Interviewer: What kind of surface does this antibody cover on its target, the 2,4-dihydroxyhept-2-ene-1,7-dioic acid aldolase from Gammaproteobacteria?

Designer: A largely helical one, with some loop at its edge. Isoleucine, valine and methionine side chains give it greasy patches, and lysine, arginine, aspartate and glutamate surround them with charge. A binder therefore has to offer both hydrophobic surface and well-placed polar groups. Everything said here about structure and binding is inferred by computation; none of it has been observed in an experiment.

Interviewer: These are the sequences at the outset. The target's may be only one domain of the protein.

Target: MFQAQTTVQAQKADKYIKTLAKHFSKKVTVENNEGVSKIIFSMGTCKMTLNNDTISLHCESSHQDGLEVVKDIISSHLIMLKELRSISIEWQDEMLIKD
Starting antibody, heavy and light: VH: EVQLVESGAEVKKPGSSVKVSCKASGGDFDDAFVSWVRQAPGQGLEWMGGIFLSDGDANYAQKFQGRVTITADRSTSTVYMELSGLRSEDTAVYYCARKNFWDPDQGNPLWGRGTLVTVSS VL: QSVLTQPPSASGTPGQRVTISCSGSSSSIGRYVMYWYQQLPGTAPKLLIYRNFFRASGVPDRFSGSKSGTSASLAISGLRSEDEADYYCATKDPNSIEWVFGGGTKLTVL

This is the structural model for those sequences.
């Protein structure tokens, strides 16, 4: 299992998670649970977690190529939100050896 | 279904400005990013800038900063690109291209047919 | 400054497989996704491949893309005379909206 994670800070983090979850839900399955939204793509998943004014992003895929696609989808959608356009997203990539 | 209709060809004098329009139709106007890309005769593709339709925020390539202005009119679903201080090297076909951010596959961005702008004395 | 380098030309005969390369000058391009466009004479560019290897809608499966590190390739199998066109790679930094195009490759079908 390949994974990547990052965090972003925003004053309107709770609004932004809801906005992103709503946008993604038009095309893909989104599971919402009290400050957590899990977006399910064909090549992997991304979990968005709200903690005060911080959004934690955790992407997973069974393939490295799928992980890069999920990361690009998420990053390209974050810039739809003006406050997040100036933030440089730095992913920390990691391979989980065990399931 | 989304379609892009661009304004017609223009002939301009050096030092003047041109404003090219790109009319988009479709239900997801606010969820799009529209780019302007130009191509001089016999040359490659060059990204000039783009605009987020949700909030009207425009961004420009460094080469064009200060000369290009991109705007959108929600009432007419039209995006405009204005290029000032025209020179002969600005002679090119100007394309608008619309990207739908909602398709996780990033489906088929739509390109206009292009608008030829000729700068000559 | 990011630069995408393509060979200026490529050629093949009908039925052959042709590969067009695209390489980035910046090490950070290794983490970006690559797009490929076809441009027939007198027409707007048409997206062929997005995010390294996905085919755009309506693109035949004889077109394929791949990427390894800062290098990407477009492959055309079963080459046809109508494939004679200019081909551009393109990318963007996921933290930016600025697109970068390669210089283009003119494909001639002999």

How does the starting antibody sit on that surface?

Designer: Residues are numbered sequentially along each chain. In the model, heavy F52 in CDR-H2 lies against target I79, M80 and R85, while heavy D55 and D57 form salt bridges with R85. In CDR-H3, heavy F101 and W102 cover M80 and nearby histidines. On the light side, R51 in CDR-L2 pairs with target D72, and N95 in CDR-L3 hydrogen-bonds to the backbone of I89.

Interviewer: Round 1 changes light K92, in CDR-L3, to phenylalanine. What does K92F do?

Designer: The predicted effect is positive, and large. K92 has no lasting contact with the target, whereas F92 rests against target I79. The likely reason is that an aromatic ring suits a greasy isoleucine better than a charged lysine does. Heavy F101 also reaches I79, and light K67 forms a salt bridge with target E68, though light R51 loses its contact with V69. K92F joins the parent sequence.

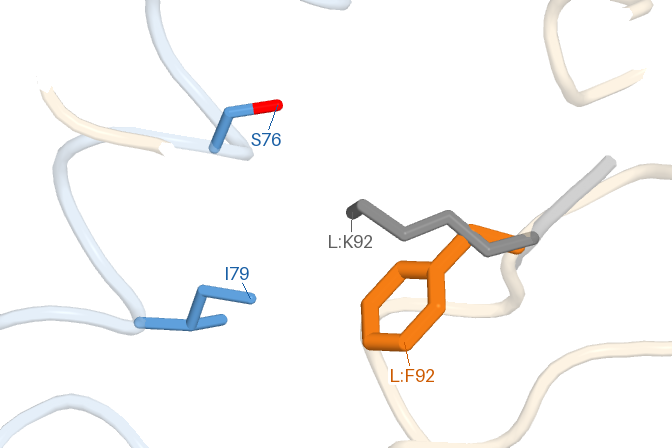
Light K92F beside target S76 and I79, with the old side chain in gray, the new one in orange and the target's residues in blue. The close-ups each come from a single predicted structure, whose polar contacts are dashed; the text follows the consensus of the predictions, so the two can differ.

Interviewer: Round 2 pairs heavy F52I, in CDR-H2, with light I97W, in CDR-L3. How does the pair fare?

Designer: Badly: the predicted effect is strongly negative, so the parent sequence stays as it was. Heavy F52 spans target I79, M80 and R85, and I52 keeps I79 and R85 but loses M80. Light W97 touches the same two residues as I97 did, I79 and R85. Heavy F101 also lets go of S76. Isoleucine's smaller side chain may cover too little here, but the two mutations came together, so the blame can't be divided.

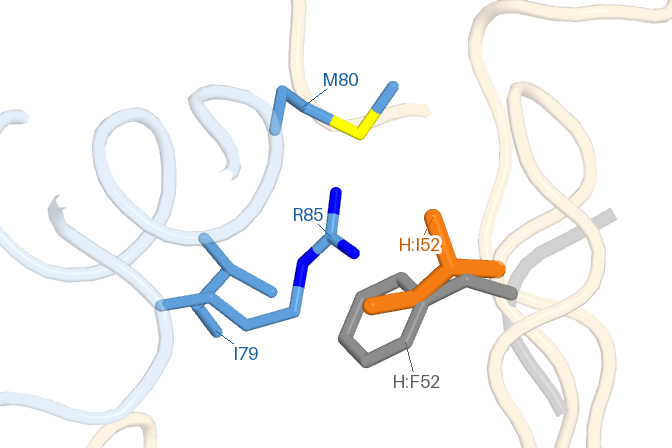
Heavy F52I beside target I79, M80 and R85.

Interviewer: Round 3 tries heavy F52W, together with heavy D30G in CDR-H1. Does a larger ring help?

Designer: The predicted effect is neutral, and neither mutation is kept. W52 holds all three of the contacts F52 makes, with target I79, M80 and R85. D30 only grazes M80, and G30 gives up even that. Nearby, light P94 gains I79 while light I97 loses R85. One inference is that both aromatic rings are large enough to cover the same patch, leaving little to gain from the swap.

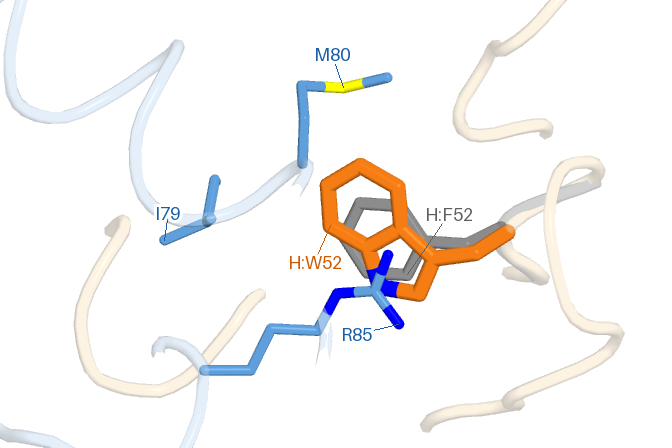
Heavy F52W beside target I79, M80 and R85.

Interviewer: Round 4 combines light R51Y, in CDR-L2, with heavy D31Q, in CDR-H1. What happens?

Designer: The predicted effect is negative, and the parent sequence is unchanged. R51 forms a salt bridge with target D72 and lies along I73. Y51 keeps I73 and adds V69, but an uncharged tyrosine can't form the salt bridge. Light F53 and F54 both lose V69, and light N95 loses a hydrogen bond to S88. Heavy residue 31 grazes M80 before and after. The contacts don't show which mutation is responsible.

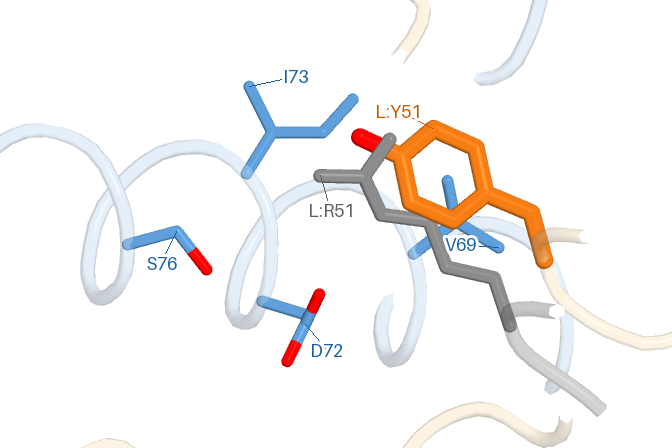
Light R51Y beside target V69, D72, I73 and S76.

Interviewer: Round 5 goes back to light 92 in CDR-L3 and makes F92N. Can a small polar residue do the job?

Designer: Not in the model: the predicted effect is strongly negative, and F92 stays. It lies against target I79, and N92 makes no lasting contact at all. Heavy D57 also loses K82, and light I97 loses R85. Since this is a single mutation, the drop belongs to it. The inference is that asparagine, being small and polar, offers I79 too little hydrophobic surface. That agrees with round 1, where lysine also failed to engage the isoleucine.

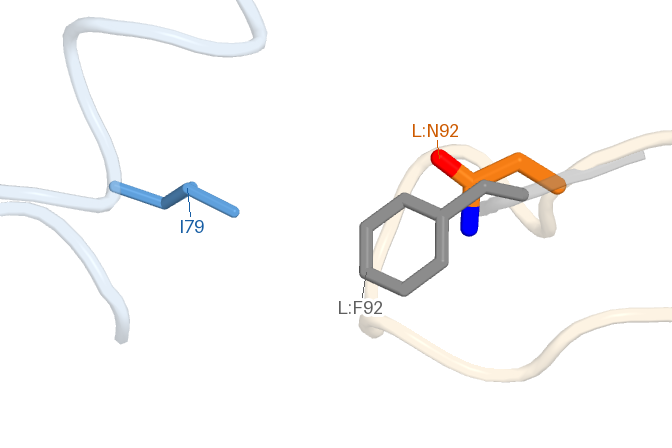
Light F92N beside target I79.

Interviewer: Round 6 makes heavy P104I in CDR-H3 and light R31S in CDR-L1. What is the verdict?

Designer: The predicted effect is positive, and both mutations enter the parent sequence. In the current model heavy P104 has no lasting contact, while I104 reaches target F24, K27, V28 and I73. Light R31 gives up a salt bridge with E90, and S31 merely brushes E68. Two other polar contacts go as well: light K67 with E68, and light N95 with S88. The new hydrophobic contacts of I104 may outweigh those losses, but the pair was never separated.

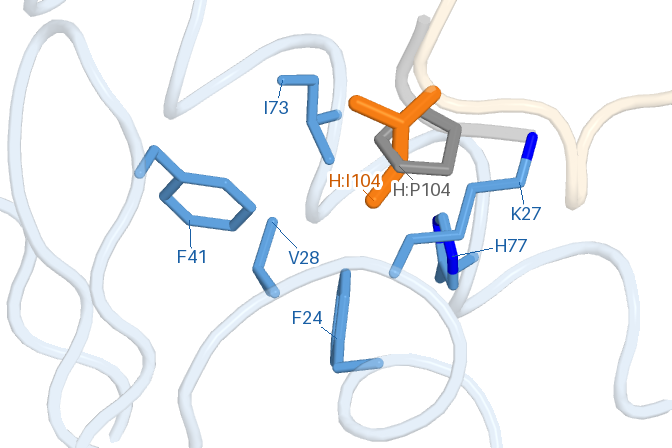
Heavy P104I beside target F24, K27, V28, F41, I73 and H77.

Interviewer: Round 7 joins heavy W102F, in CDR-H3, to heavy D57E, in CDR-H2. Both look conservative. Are they?

Designer: Not as a pair: the predicted effect is negative, and neither is kept. W102 lies over target H23, H77, M80 and L81, and its backbone hydrogen-bonds to H77. F102 keeps all of that except L81. E57 retains the salt bridge with R85 but loses its contact with K82. Phenylalanine's smaller ring may cover less, though this round can't say which mutation costs more.

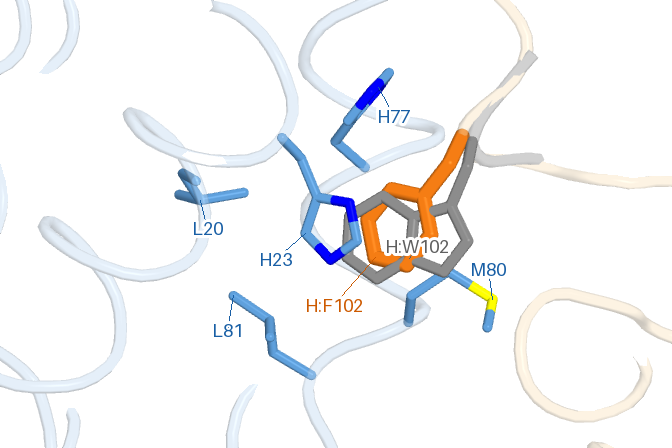
Heavy W102F beside target L20, H23, H77, M80 and L81.

Interviewer: Round 8 has three: heavy D55E in CDR-H2, light S31Y in CDR-L1 and light F54L in CDR-L2. How do they do together?

Designer: The predicted effect is negative, and the parent sequence stands. Heavy E55 keeps what D55 has, a salt bridge with target R85 and contact with K82. Light Y31 grazes E68, K71, W91 and D93 without settling on any of them. Light L54 loses the contact F54 makes with V69, perhaps because leucine is smaller. Around them, light R51 gains V69 and light N95 regains S88, but heavy D57 loses K82, light P94 loses S75 and light I97 loses R85. No single culprit stands out.

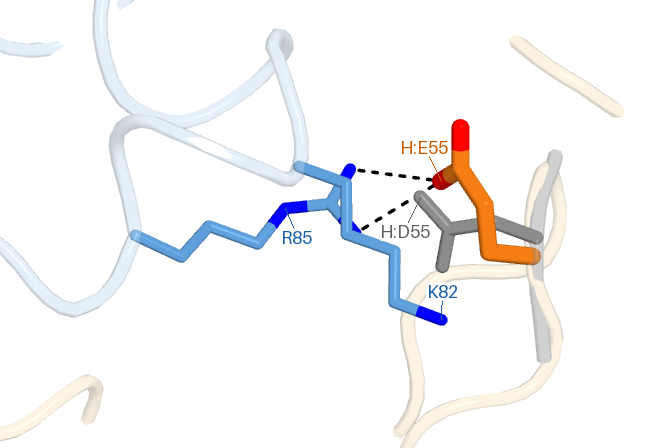
Heavy D55E beside target K82 and R85.

Interviewer: Round 9 is another triple, all in the light chain: G30A in CDR-L1, F53L in CDR-L2 and P94Y in CDR-L3. What comes of it?

Designer: The predicted effect is positive, and all three mutations are carried forward. The clearest change is at 94. P94 touches only target S75, while Y94 covers S75, S76 and I79 and hydrogen-bonds to D72. Tyrosine can do both because it pairs an aromatic ring with a polar hydroxyl. L53 keeps D65 but drops V69, and A30 just brushes E68. Light S31 also gains W91, light R51 gains V69, and the backbone of heavy F101 hydrogen-bonds to S76. Y94 is a plausible main contributor, not a proven one.

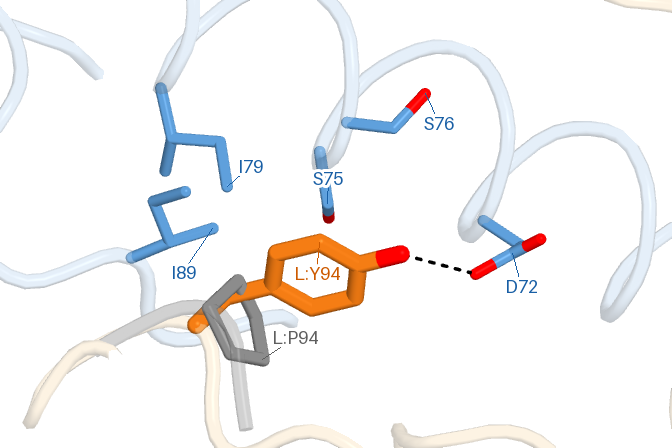
Light P94Y beside target D72, S75, S76, I79 and I89.

Interviewer: Round 10 takes the charge off light 51, in CDR-L2, with R51Q. Is the salt bridge missed?

Designer: Apparently not. The predicted effect is neutral, and R51 is retained. R51 has a salt bridge with target D72 and lies against V69; Q51 keeps V69 and makes a hydrogen bond to D72 instead. That polar link may be replacement enough. Elsewhere, light S31 loses W91, while heavy W102 gains L20 and a backbone hydrogen bond to H23, and the backbone of heavy F101 now bonds to H77.

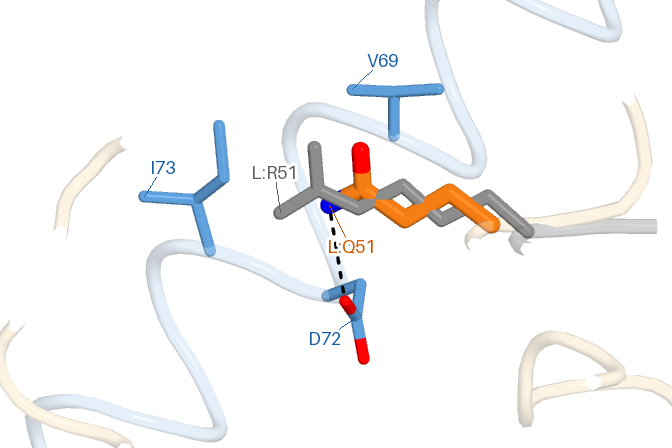
Light R51Q beside target V69, D72 and I73.

Interviewer: Round 11 neutralizes heavy D57, in CDR-H2, with D57N. Does that hurt?

Designer: The predicted effect is neutral, so the parent sequence keeps D57. The aspartate forms a salt bridge with target R85 and touches K82. N57 loses the charge pairing and the K82 contact but still hydrogen-bonds to R85. The inference is that a polar side chain can serve here without a negative charge, perhaps because heavy D55 still supplies one to the same arginine.

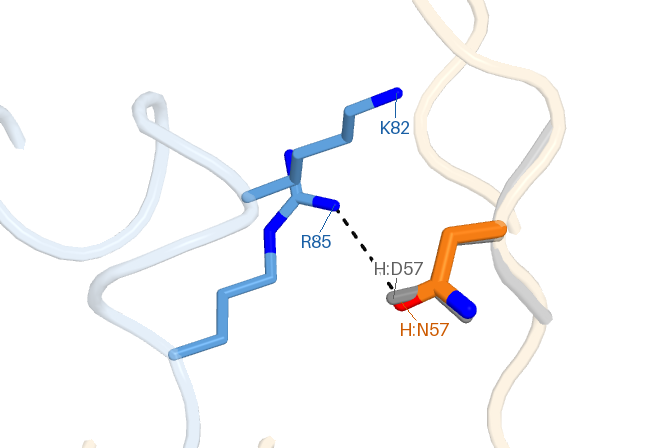
Heavy D57N beside target K82 and R85.

Interviewer: Round 12 makes heavy D57E, now on its own. How does it compare with the pairing in round 7?

Designer: Alone, its predicted effect is neutral, and D57 stays. E57 keeps the salt bridge with target R85 and loses K82, the same exchange as before. Keeping the negative charge probably preserves what matters. This shifts suspicion for round 7 toward heavy W102F, with the caution that the parent sequence has changed since then.

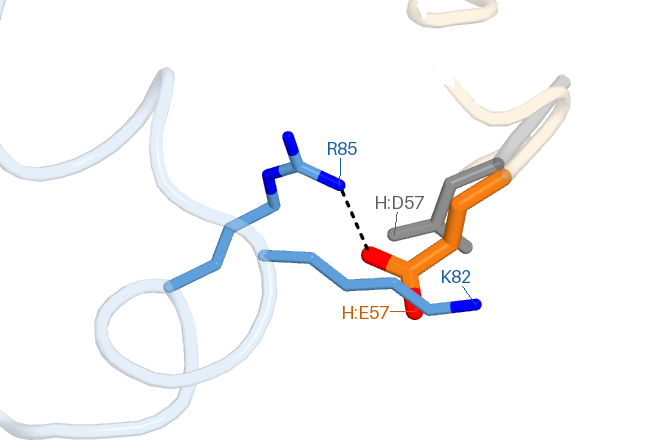
Heavy D57E beside target K82 and R85.

Interviewer: Round 13 changes three light-chain residues: L53S and F54N in CDR-L2, and E98R in CDR-L3. What is the result?

Designer: The predicted effect is neutral, and none of the three is adopted. L53 gives up target D65 and F54 gives up V69, since neither S53 nor N54 makes a lasting contact. Residue 98 has none before or after. In exchange, light S31 hydrogen-bonds to K71 and light N95 to S88. Those polar gains may offset the lost contacts, which would make this edge of the interface fairly forgiving.

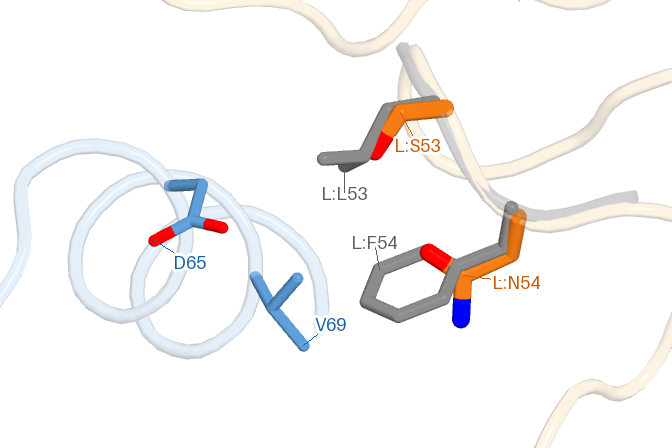
Light L53S and F54N beside target D65 and V69.

Interviewer: Round 14 puts a lysine at light 33, in CDR-L1: V33K, facing target D72. Does the opposite charge pay off?

Designer: No, the predicted effect is strongly negative, and V33 remains. Both V33 and K33 touch D72, but no salt bridge appears in the model. Meanwhile the neighbors lose ground: heavy F52 leaves M80, light S31 leaves W91 and light R51 leaves V69. The inference is that a long, charged side chain fits poorly where a small hydrophobic one sat. As a single mutation, it carries the loss alone.

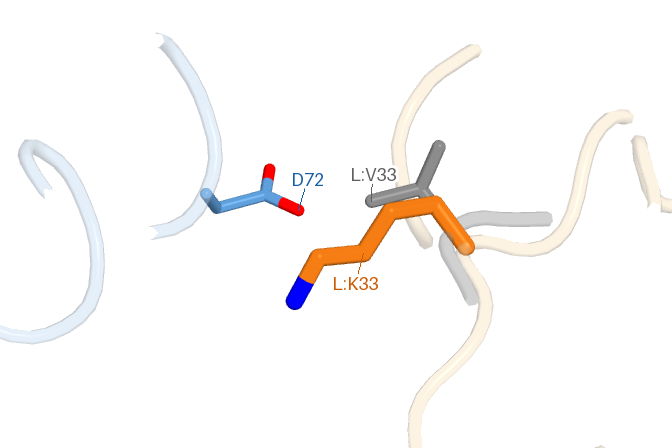
Light V33K beside target D72, with the old binder laid onto the new pose.

Interviewer: Round 15 tries heavy W102Y, in CDR-H3. Is tryptophan essential there?

Designer: It seems not: the predicted effect is neutral, and W102 is kept. Y102 still covers target H23, H77 and M80 and keeps the backbone hydrogen bond to K27. It loses L81, and light I97 loses R85. F102 lost L81 too in round 7, so that contact alone doesn't explain the earlier drop. Tyrosine's polar hydroxyl may help it stand in for tryptophan, but the contacts don't settle the point.

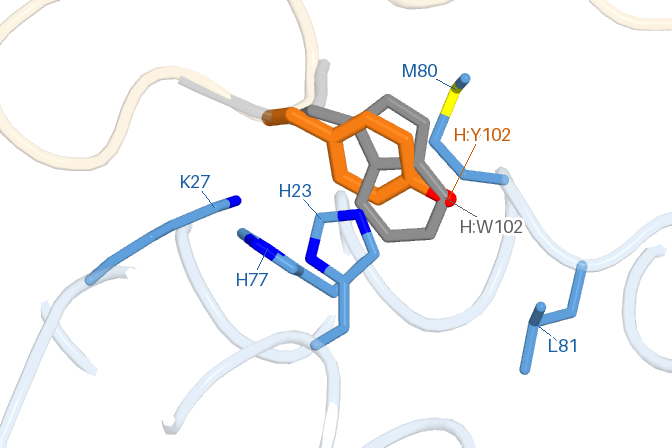
Heavy W102Y beside target H23, K27, H77, M80 and L81.

Interviewer: Round 16 joins heavy F101Y and light Y94N, both in the third CDR loops. What does the model say?

Designer: The predicted effect is strongly negative, and the parent sequence is unchanged. Heavy F101 covers target S76, I79 and M80, with a backbone hydrogen bond to S76. Y101 loses I79 and that bond. Light N94 keeps the hydrogen bond to D72 and the contacts with S75 and S76, but it also loses I79. Heavy D55 and D57 both lose K82, and heavy W102 loses H77. Less hydrophobic cover over I79 is a reasonable explanation, though the two mutations can't be separated.

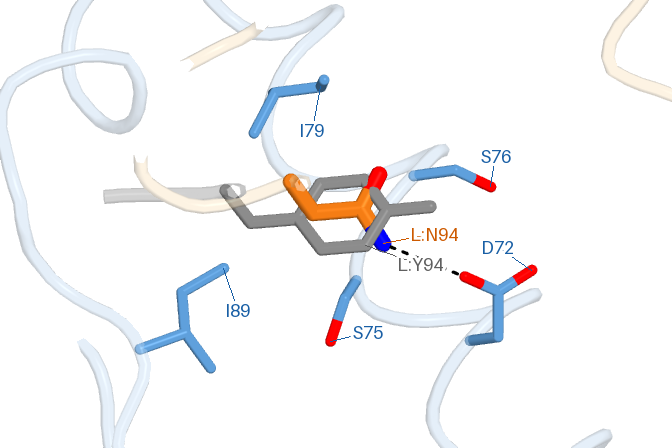
Light Y94N beside target D72, S75, S76, I79 and I89.

Interviewer: Round 17 shortens light 51, in CDR-L2, to serine with R51S. Does this go too far?

Designer: The predicted effect is neutral, and R51 stays. S51 only skims target V69 and D72, so the salt bridge is gone. Other contacts appear: a backbone hydrogen bond from heavy W102 to H23, heavy I104 against F41, and a hydrogen bond from heavy Q106 to S76. These may compensate for a small side chain that reaches little itself.

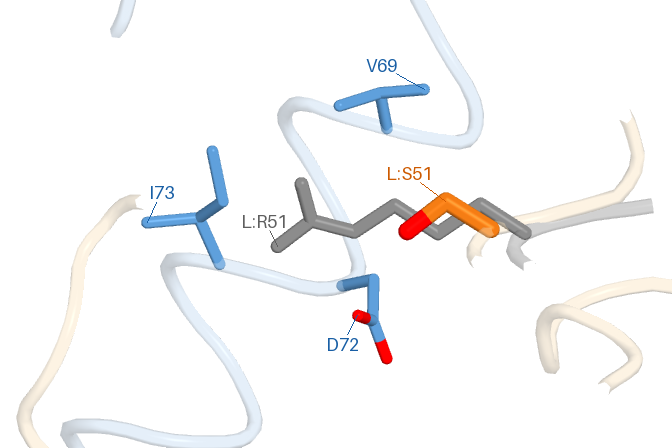
Light R51S beside target V69, D72 and I73.

Interviewer: Which sequence stands at the end?

Designer: The parent sequence from round 9, which is predicted to be far better than the starting one. It carries heavy P104I and light G30A, R31S, F53L, K92F and P94Y.

Final antibody, heavy and light: VH: EVQLVESGAEVKKPGSSVKVSCKASGGDFDDAFVSWVRQAPGQGLEWMGGIFLSDGDANYAQKFQGRVTITADRSTSTVYMELSGLRSEDTAVYYCARKNFWDIDQGNPLWGRGTLVTVSS VL: QSVLTQPPSASGTPGQRVTISCSGSSSSIASYVMYWYQQLPGTAPKLLIYRNLFRASGVPDRFSGSKSGTSASLAISGLRSEDEADYYCATFDYNSIEWVFGGGTKLTVL

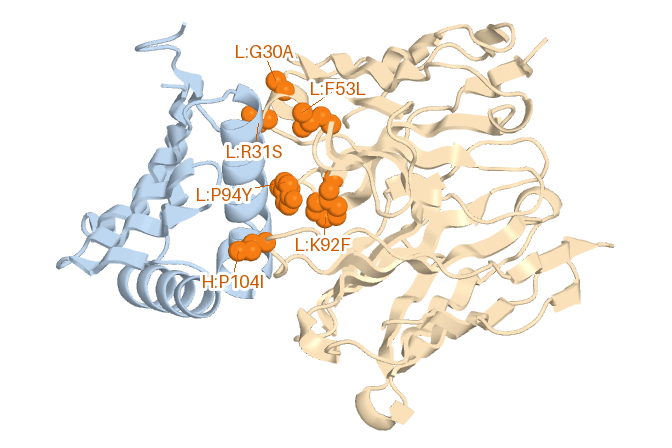
The whole final complex, with the target in pale blue, the binder in pale orange and the side chains that differ from the start as orange spheres.

Interviewer: So what does this target want from a binder?

Designer: The predictions favor hydrophobic cover over target I79 first. Light 92 should be phenylalanine; lysine and asparagine both do far worse. Heavy 52 favors a large aromatic, since tryptophan matches phenylalanine, while isoleucine appeared only in a losing pair. Heavy F101 and light Y94 are best left alone, because changing both together is costly, though their shares are unknown.

Light 33 favors a small hydrophobic residue, and lysine should be avoided even with D72 nearby. At heavy 104, isoleucine looks useful against K27 and I73, but its gain came together with light R31S. Heavy 102 accepts tryptophan or tyrosine, with phenylalanine doubtful.

For target R85, the predictions favor acidic or polar partners from CDR-H2. Heavy 57 accepts aspartate, glutamate or asparagine, whereas D55E was tried only within a losing triple. Light 51 is tolerant: glutamine and serine match arginine, and tyrosine was tested only in a losing pair. Light 53 and 54 also look forgiving, although F54L sat in a losing triple. The effort belongs on the greasy center around I79 and M80, not on adding charge at the rim.